The target was a DUF7662 domain-containing protein from Hyphomicrobiales.

Target sequence (residues written without a prefix): MEAIMSKYDPLRHHLNRLKVKRWRASFDDVERILGTRLPASAYKYPAWWANEKTPTSHVQKLAWTPIGWRTEELDLAGKQVTFAKHR

Starting antibody Fv (heavy chain H: and light chain L:, each numbered sequentially): VH: QVQLVQSGAEVKKPGASVKVSCKASGYTFTNYAISWVRQAPGQGLEWMGWIDIDSGGTSYNQKLQGRVTMTTDTSTSTAYMELRSLRSDDTAVYYCARSLVISGPLMAYWGQGTLVTVSS VL: DIVMTQSPDSLAVSLGERATINCKSSQSVTSGGVPIIYVTWYQQKPGQPPKLLIYWDDVRASGVPDRFSGSGSGTDFTLTISSLQAEDVAVYYCQSYDSNSYTFGQGTKLEIK

Computed backbone of the complex, before any changes:
């Protein structure tokens, strides 16, 4: 039985295959990988991109933190973020 | 178990419209996109478009955009594809398919297909 | 639009032997020097709807035997069946997984030699 897939699983797959340790991604590029638009909160709140667990749980970070990636250098105005491999 | 049951075969004349239904069961209808794919006799697959059930947002193959409309009725868990201004080269089996994801076509579960024949 | 071109158009392979089907995209899409286009593979037997085999280049769908594998790089994508079984006779389709285009290749018919 195939488990229920997170909408962010395509991003996790992409990061797992990267041969570089840093990737500067536009939000449009992330959406292209996901096959769907990011939610409005991704464009509005830095917390959406946060690496740390919050009391409300944020499923999107499960795409990158468990596999040793982190977000850095978030630029909401420029609609860009860096993914960096730390482990 | 996930099932997609489509409406029956149709015979249409050029210039008419056809609306194919796709009734979904075995999952939460709004959690996954529905795509439509057609296959002319003896030919390959052609992606027609998909609909995000939750938002109602659609994406259509540009070649069909003026003639196709995809809709849903969430109260009956049914997706619809309407193709207008039919031509003889629209003769095909039309499939609906459920994605593995909320949006986009990772078409894991397929309907049985609906033959639409367009002839004078 | 991205055009997906499969090769060969048809292929005959002996039981137990390896079958290789190629798919080539008409263009590469990159972000920061990294390819961001993926390919999905489908199997279709006569009179049946297609069946999802491989997605995101190399992830097997549920219930797909491990003799099926996929790989891809840039514009070149491959479906491999490591040891052909009789039930693998079908037409195989690749499809681009790209939000601007979800086009299918023309198909490759696989037969037993």
């Amino acid at each position: 039985m195939e488990a229920i897939m997170s909408k962010y699983d395509p991003l996790r797959h992409h990061l797992n295959r990267l041969k570089v340790k840093r990737w500067r991604a536009s939000f449009d590029d992330v959406e292209r990988i996901l096959g769907t638009r990011l939610p409005a909160s991704a464009y509005k709140y830095p917390a959406w991109w946060a690496n740390e667990k919050t009391p409300t749980s944020h499923v999107q970070k499960l795409a990158w933190t468990p596999i040793g990636w982190r977000t850095e250098e978030l630029d909401l105005a420029g609609k860009q973020v860096t993914f960096a491999k730390h482990r | 178990q996930v099932q997609l049951v489509q409406s029956g075969a149709e015979v249409k004349k050029p210039g008419a419209s056809v609306k194919v239904s796709c009734k979904a069961s075995g999952y939460t209808f709004t959690n996954y996109a529905i795509s439509w794919v057609r296959q002319a006799p003896g030919q390959g697959l052609e992606w027609m478009g998909w609909i995000d059930i939750d938002s109602g947002g659609t994406s259509y193959n540009q070649k069909l955009q003026g003639r196709v409309t995809m809709t849903t009725d969430t109260s009956t868990s049914t997706a619809y594809m309407e193709l207008r201004s039919l031509r003889s080269d629209d003769t095909a089996v039309y499939y609906c398919a459920r994605s593995l994801v909320i949006s986009g076509p990772l078409m894991a579960y397929w309907g049985q297909g609906t033959l639409v024949t367009v002839s004078s | 639009d991205i055009v997906m071109t499969q090769s060969p158009d048809s292929l005959a392979v002996s039981l137990g032997e390896r079958a290789t089907i190629n798919c080539k995209s008409s263009q590469s899409v990159t972000s920061g020097g990294v390819p961001i286009i993926y390919v999905t593979w489908y199997q279709q037997k006569p009179g049946q709807p297609p069946k999802l085999l491989i997605y995101w280049d190399d992830v097997r769908a549920s219930g797909v035997p491990d003799r099926f594998s996929g790989s891809g790089s840039g514009t070149d994508f491959t479906l491999t069946i490591s040891s052909l079984q009789a039930e693998d006779v079908a037409v195989y389709y690749c499809q681009s997984y790209d939000s601007n285009s979800y086009t299918f290749g023309q198909g490759t018919k696989l037969e037993i030699k």

All structures and binding effects were computed, and would need to be confirmed by experiment.

## Step 1: H:Ser103Trp + L:Ser31Val

H:Ser103 in CDR-H3 rested against target Thr36, while L:Ser31 in CDR-L1 hydrogen-bonded to target Trp23 and Asp29. The variant ranked lower and was dropped. It could not be placed reliably on the target. Valine lacks serine's hydroxyl and tryptophan adds considerable bulk, so either could have been responsible.

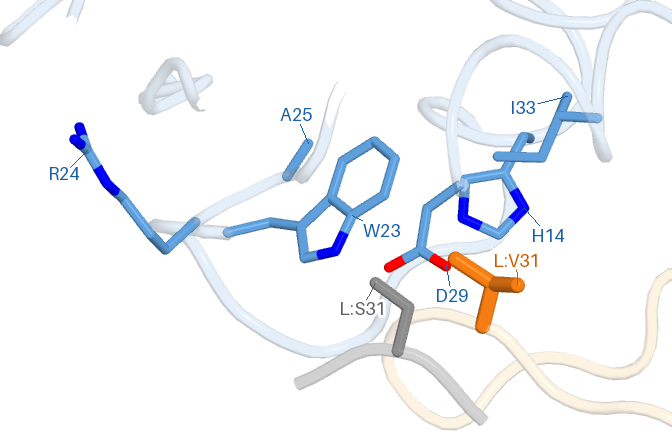
L:Ser31Val near Trp23 and Asp29, with the old side chain gray, the new one orange and target residues blue. In every panel, a dashed line is a polar contact in that particular model; the description keeps to bonds found in a majority of the models.

## Step 2: H:Trp50Thr + L:Ile36Asn

H:Trp50 only grazed Gly35, whereas L:Ile36 lay against the helical residues Asp29, Arg32 and Ile33. Predicted binding was reduced, and the binding mode became uncertain. Asparagine may have been too polar to replace that hydrophobic packing, though losing the tryptophan could also have reshaped the antibody surface.

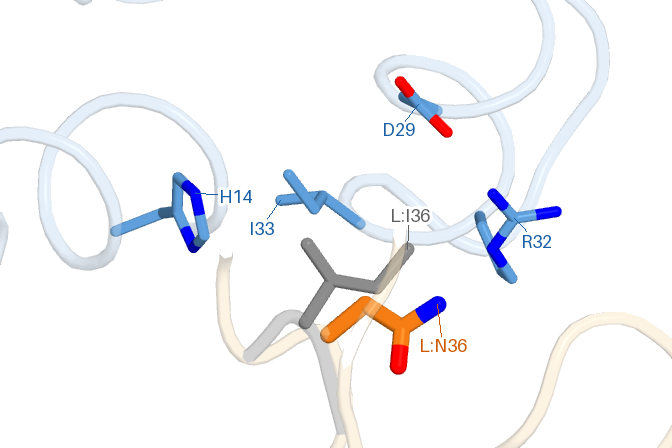
L:Ile36Asn beside target Asp29, Arg32 and Ile33.

## Step 3: L:Ser31Arg + L:Tyr55Ile

L:Ser31 bonded to Trp23 and Asp29, and the framework residue L:Tyr55 leaned on Met5. The pair was predicted to diminish binding sharply. No dependable pose emerged. Arginine could in principle pair with Asp29, but was perhaps too long for the site, while isoleucine removed an aromatic partner of Met5.

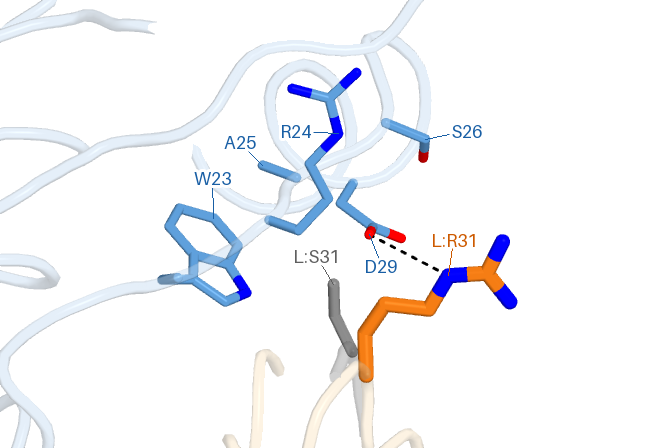
L:Ser31Arg near target Trp23 and Asp29.

## Step 4: H:Leu100Phe + L:Asp57Glu

H:Leu100 touched Met5, and L:Asp57 in CDR-L2 formed a salt bridge with Arg17. Predicted binding was essentially unchanged, so the parent sequence stayed. Phenylalanine kept Met5 and reached Glu2. Glutamate preserved the salt bridge but not the packing on Arg17, and L:Tyr38 lost contact with His13. Both replacements conserved the original chemistry, which probably explained the tolerance.

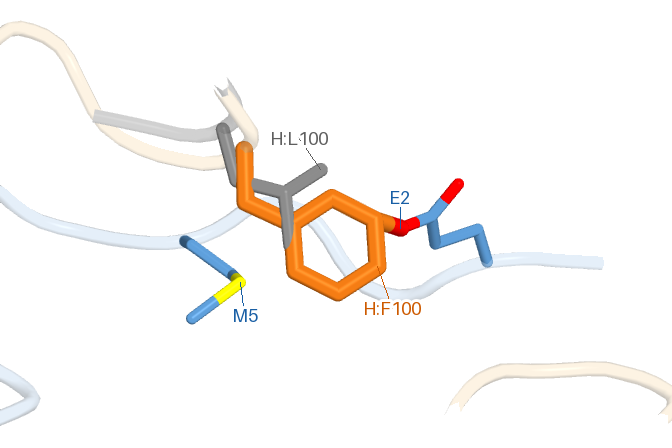
H:Leu100Phe with target Glu2 and Met5.

## Step 5: L:Ile36Lys + L:Tyr38Ser

L:Ile36 covered Asp29, Arg32 and Ile33. L:Tyr38 lay along His13, His14 and Arg17, hydrogen-bonding to His14. This variant was far inferior by the score, and its position on the target was unresolved. Lysine would have put a positive charge near Arg32 and serine removed a broad ring, plausibly weakening two neighboring contacts at once.

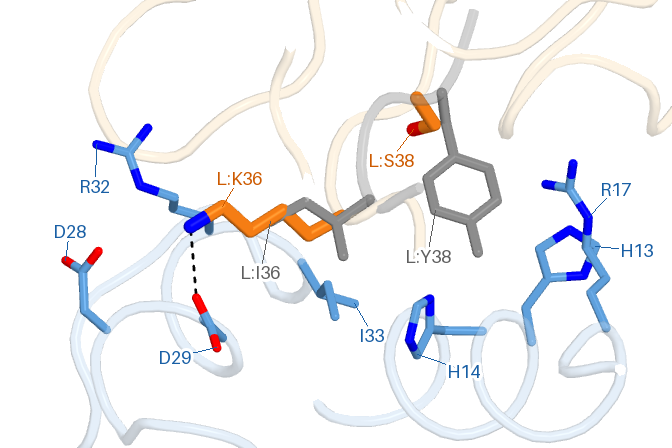
L:Ile36Lys + L:Tyr38Ser facing target His13, His14, Arg17, Arg32 and Ile33.

## Step 6: H:Gly104Ala + L:Val34Ala

H:Gly104 brushed Gly35, and L:Val34 sat against Leu18 and Trp23. The variant ranked level with the parent sequence and was not kept. Both alanines made only faint contacts. L:Ser31 lost its backbone hydrogen bond to Trp23, and packing on His14 and Arg17 thinned. New contacts from L:Tyr97 and L:Tyr102 to Gly35 may have compensated.

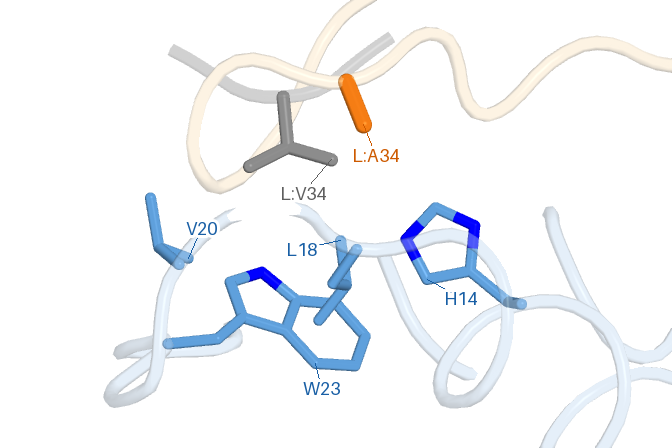
L:Val34Ala near target His14, Leu18 and Trp23.

## Step 7: H:Ser103Gly + L:Ser31Phe

H:Ser103 contacted Thr36, and L:Ser31 bridged Trp23 and Asp29. These mutations were predicted to destabilize the complex greatly, and they left no trustworthy binding geometry. Phenylalanine probably crowded the serine's site without replacing its side-chain hydrogen bonding, and glycine may have loosened CDR-H3.

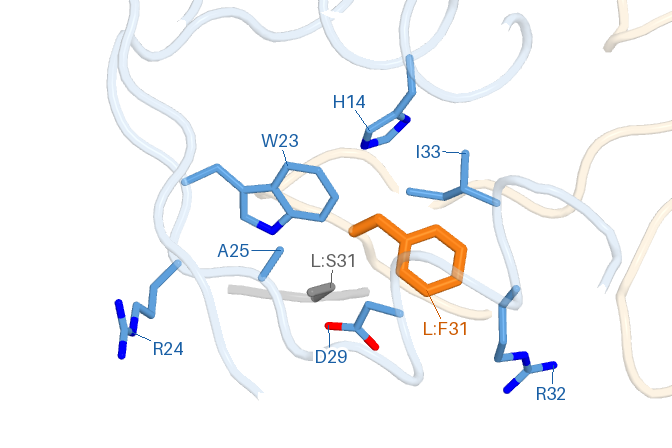
L:Ser31Phe among target Trp23, Asp29 and Ile33.

## Step 8: H:Leu100Tyr + L:Trp56Val

H:Leu100 met Met5, while L:Trp56 spanned Met5, Asp9, Pro10 and His13, with a backbone hydrogen bond to His13. The ranking hardly moved, and the parent sequence remained. Tyrosine still touched Met5. Valine retained Pro10 and His13, and the backbone bond shifted to Arg17. Added contacts with Lys7, Leu34 and Gly35 elsewhere possibly offset the missing indole.

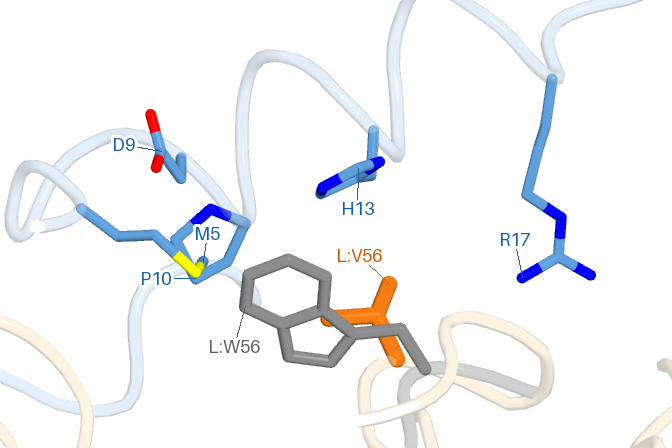
L:Trp56Val with target Met5, Asp9, Pro10, His13 and Arg17.

## Step 9: H:Gly104Val + L:Ala61Asp

H:Gly104 made marginal contact with Gly35, and L:Ala61 had no consistent target partner. Predicted binding stayed about the same, so neither mutation was retained. Valine packed against Gly35, H:Val101 gained Lys7, and the aspartate remained unengaged. There appeared to be room beside Gly35, but little reward for filling it here.

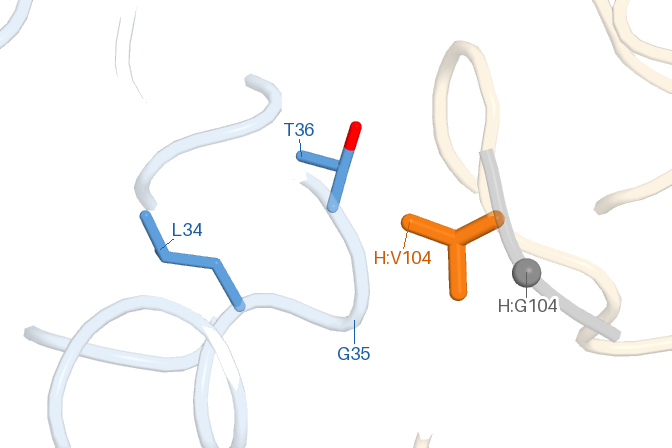
H:Gly104Val beside target Leu34, Gly35 and Thr36.

## Step 10: H:Ile102Leu + L:Tyr38Phe

H:Ile102 rested on Lys7, and L:Tyr38 contacted His13, His14 and Arg17. The combination was predicted to boost binding and became the parent sequence. Leucine only skimmed Lys7. Phenylalanine gave up Arg17 and the hydrogen bond to His14, but packed against Pro10 and both histidines. The ring thus seemed to matter more than the hydroxyl, although the gain could not be assigned to either mutation.

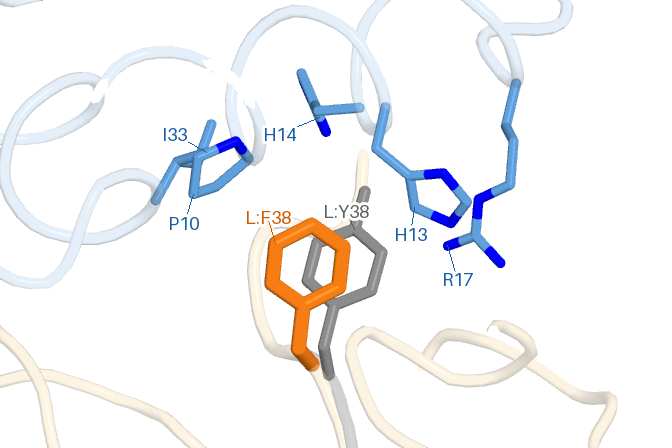
L:Tyr38Phe with target Pro10, His13, His14 and Arg17.

## Step 11: H:Leu100Arg + L:Ser31Lys

H:Leu100 made hydrophobic contact with Met5, and L:Ser31 made polar contacts with Trp23 and Asp29. Predicted binding was greatly reduced. The model found no convincing arrangement of the complex. Long, charged side chains likely suited neither the methionine contact nor the serine's short-range bonding.

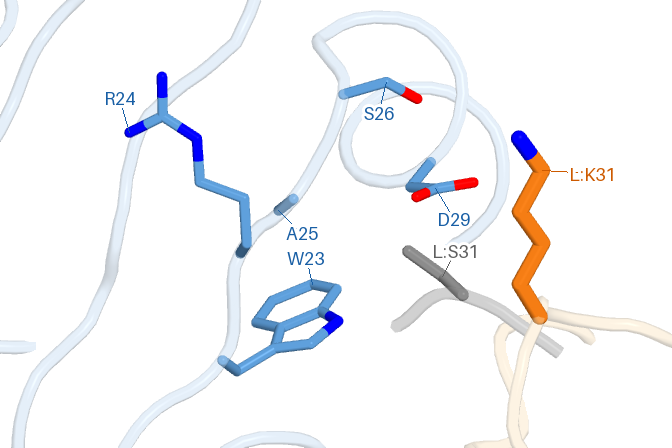
L:Ser31Lys near target Trp23, Ala25 and Asp29.

## Step 12: L:Ser31Asn + L:Asp57Ala

L:Ser31 hydrogen-bonded to Trp23 and Asp29, and L:Asp57 paired with Arg17. The variant ranked much lower, with no reliable pose. Alanine removed the charge that glutamate had preserved in step 4. Asparagine, though polar, may also have missed serine's geometry.

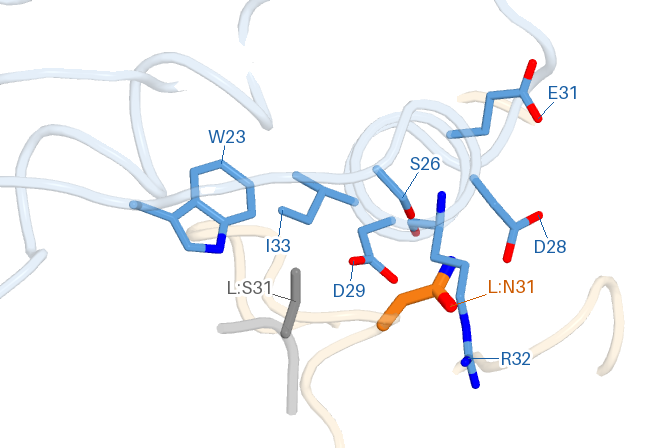
L:Ser31Asn near target Trp23 and Asp29, with the variant overlaid on the parent sequence's pose.

## Step 13: L:Gly32Trp + L:Pro35Gly

L:Gly32 had no lasting target contact, and L:Pro35 merely grazed His14. The result was markedly inferior by the score, and its placement was uncertain. Direct contacts did not explain this. Glycine permits unusual backbone turns and proline restricts motion, so the pair may have shaped CDR-L1 for its neighbors.

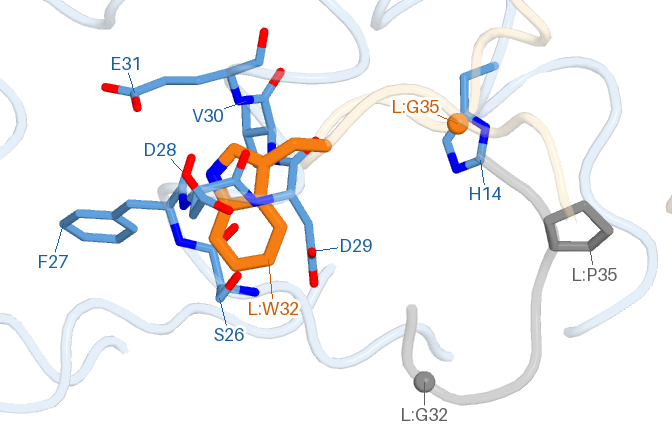
L:Gly32Trp + L:Pro35Gly near target His14, Ser26 and Asp29, with the variant overlaid on the parent sequence's pose.

## Step 14: L:Val34Ile + L:Tyr102His

L:Val34 contacted Leu18 and Trp23, while L:Tyr102 in CDR-L3 lightly touched Gly35. Predicted binding improved, and both mutations were carried forward. The new residues kept the same partners, with isoleucine perhaps filling the hydrophobic patch better. L:Ser31 lost its backbone bond to Trp23, but CDR-H3 engaged further: H:Val101 reached Lys7, H:Pro105 met Gly35, and H:Leu102 formed a backbone-to-backbone hydrogen bond with Met5. The benefit may therefore have been partly indirect.

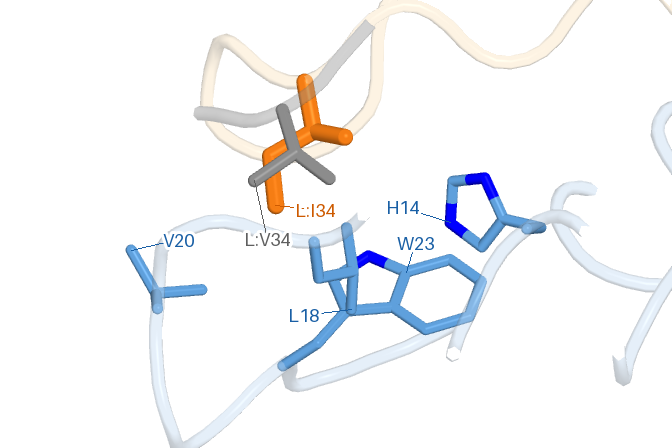
L:Val34Ile beside target Leu18, Val20 and Trp23.

## Step 15: H:Val101Thr + L:Ser99His

H:Val101 lay against Met5 and Lys7, and L:Ser99 scarcely reached Arg32 and Gly35. The pair was predicted to stabilize the complex and entered the parent sequence. Threonine kept Met5 and exchanged Lys7 for Ser6. Histidine hydrogen-bonded to Asp28 and Arg37 and packed against Glu31, Arg32, Thr36 and Arg37. A ring able to donate and accept hydrogen bonds plausibly suited this mixed-charge surface, though its effect was not isolated.

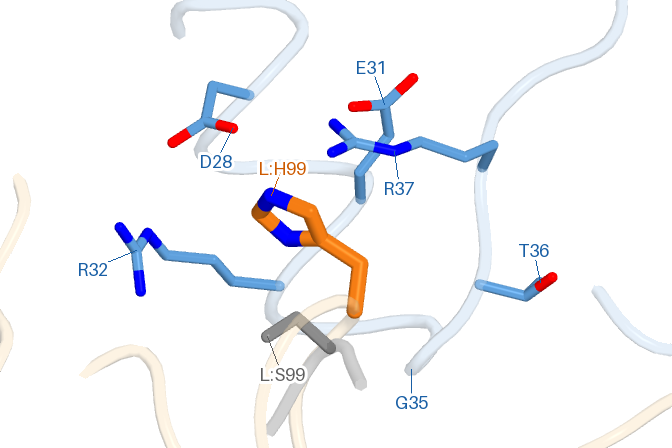
L:Ser99His among target Asp28, Glu31, Arg32, Thr36 and Arg37.

## Step 16: H:Leu102Lys + H:Pro105Thr

H:Leu102 touched Ile4 and bonded to the Met5 backbone, while H:Pro105 rested on Gly35. The variant ranked lower and was discarded. Lysine held no stable target contact, threonine kept Gly35, and H:Trp50 lost Thr36. Losing the hydrophobic anchor at Ile4, or proline's restraint on the loop, probably weakened the fit.

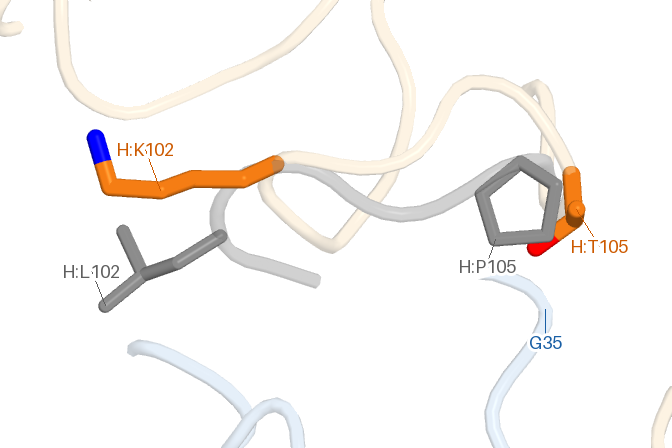
H:Leu102Lys + H:Pro105Thr near target Gly35, with the parent sequence overlaid on the new pose.

## The final design and the target's preferences

The best design came from step 15 and carried H:Val101Thr + H:Ile102Leu + L:Val34Ile + L:Tyr38Phe + L:Ser99His + L:Tyr102His. It ranked far higher than the start, with a confidently predicted interface.

Final sequence: VH: QVQLVQSGAEVKKPGASVKVSCKASGYTFTNYAISWVRQAPGQGLEWMGWIDIDSGGTSYNQKLQGRVTMTTDTSTSTAYMELRSLRSDDTAVYYCARSLTLSGPLMAYWGQGTLVTVSS VL: DIVMTQSPDSLAVSLGERATINCKSSQSVTSGGIPIIFVTWYQQKPGQPPKLLIYWDDVRASGVPDRFSGSGSGTDFTLTISSLQAEDVAVYYCQSYDHNSHTFGQGTKLEIK

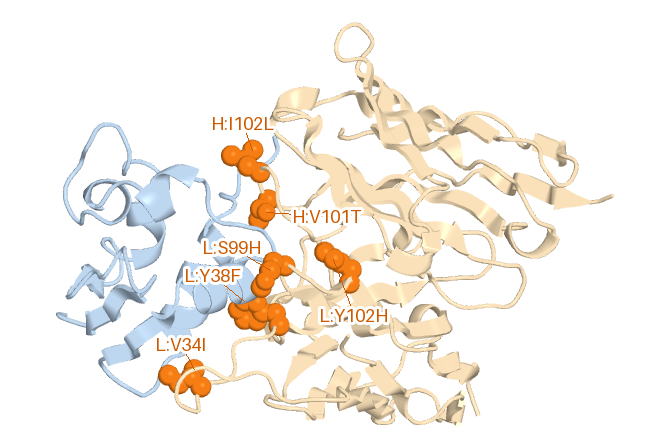
The whole final complex, with the target pale blue, the binder pale orange and side chains that differ from the start as orange spheres.

Because mutations came in pairs, preferences at single positions remained inferences. Against the target's helices, the predictions favored hydrophobic side chains: an aromatic ring at L:38 for Pro10, His13 and His14, and isoleucine at L:36 for Ile33. They also favored isoleucine at L:34 for Leu18 and Trp23. The N-terminal segment around Ile4 and Met5 was suited by leucine at H:102, threonine at H:101 and leucine or an aromatic residue at H:100. L:Tyr55 and L:Trp56 also covered Met5, although the tryptophan appeared replaceable.

The favored polar partners were serine at L:31 for Trp23 and Asp29, an acid at L:57 for Arg17, and histidine at L:99 for Asp28 and Arg37. Modelled salt bridges from L:Asp58 to Arg17, L:Asp98 to Arg32 and H:Arg98 to Glu2 completed the charge pairing, but were never varied.

The predictions argued against replacing L:Ser31, since every variant that did so ranked lower. They also disfavored positive charges at the hydrophobic contacts, removing the L:38 ring or the L:57 charge, and changing the glycine and proline at L:32 and L:35 together.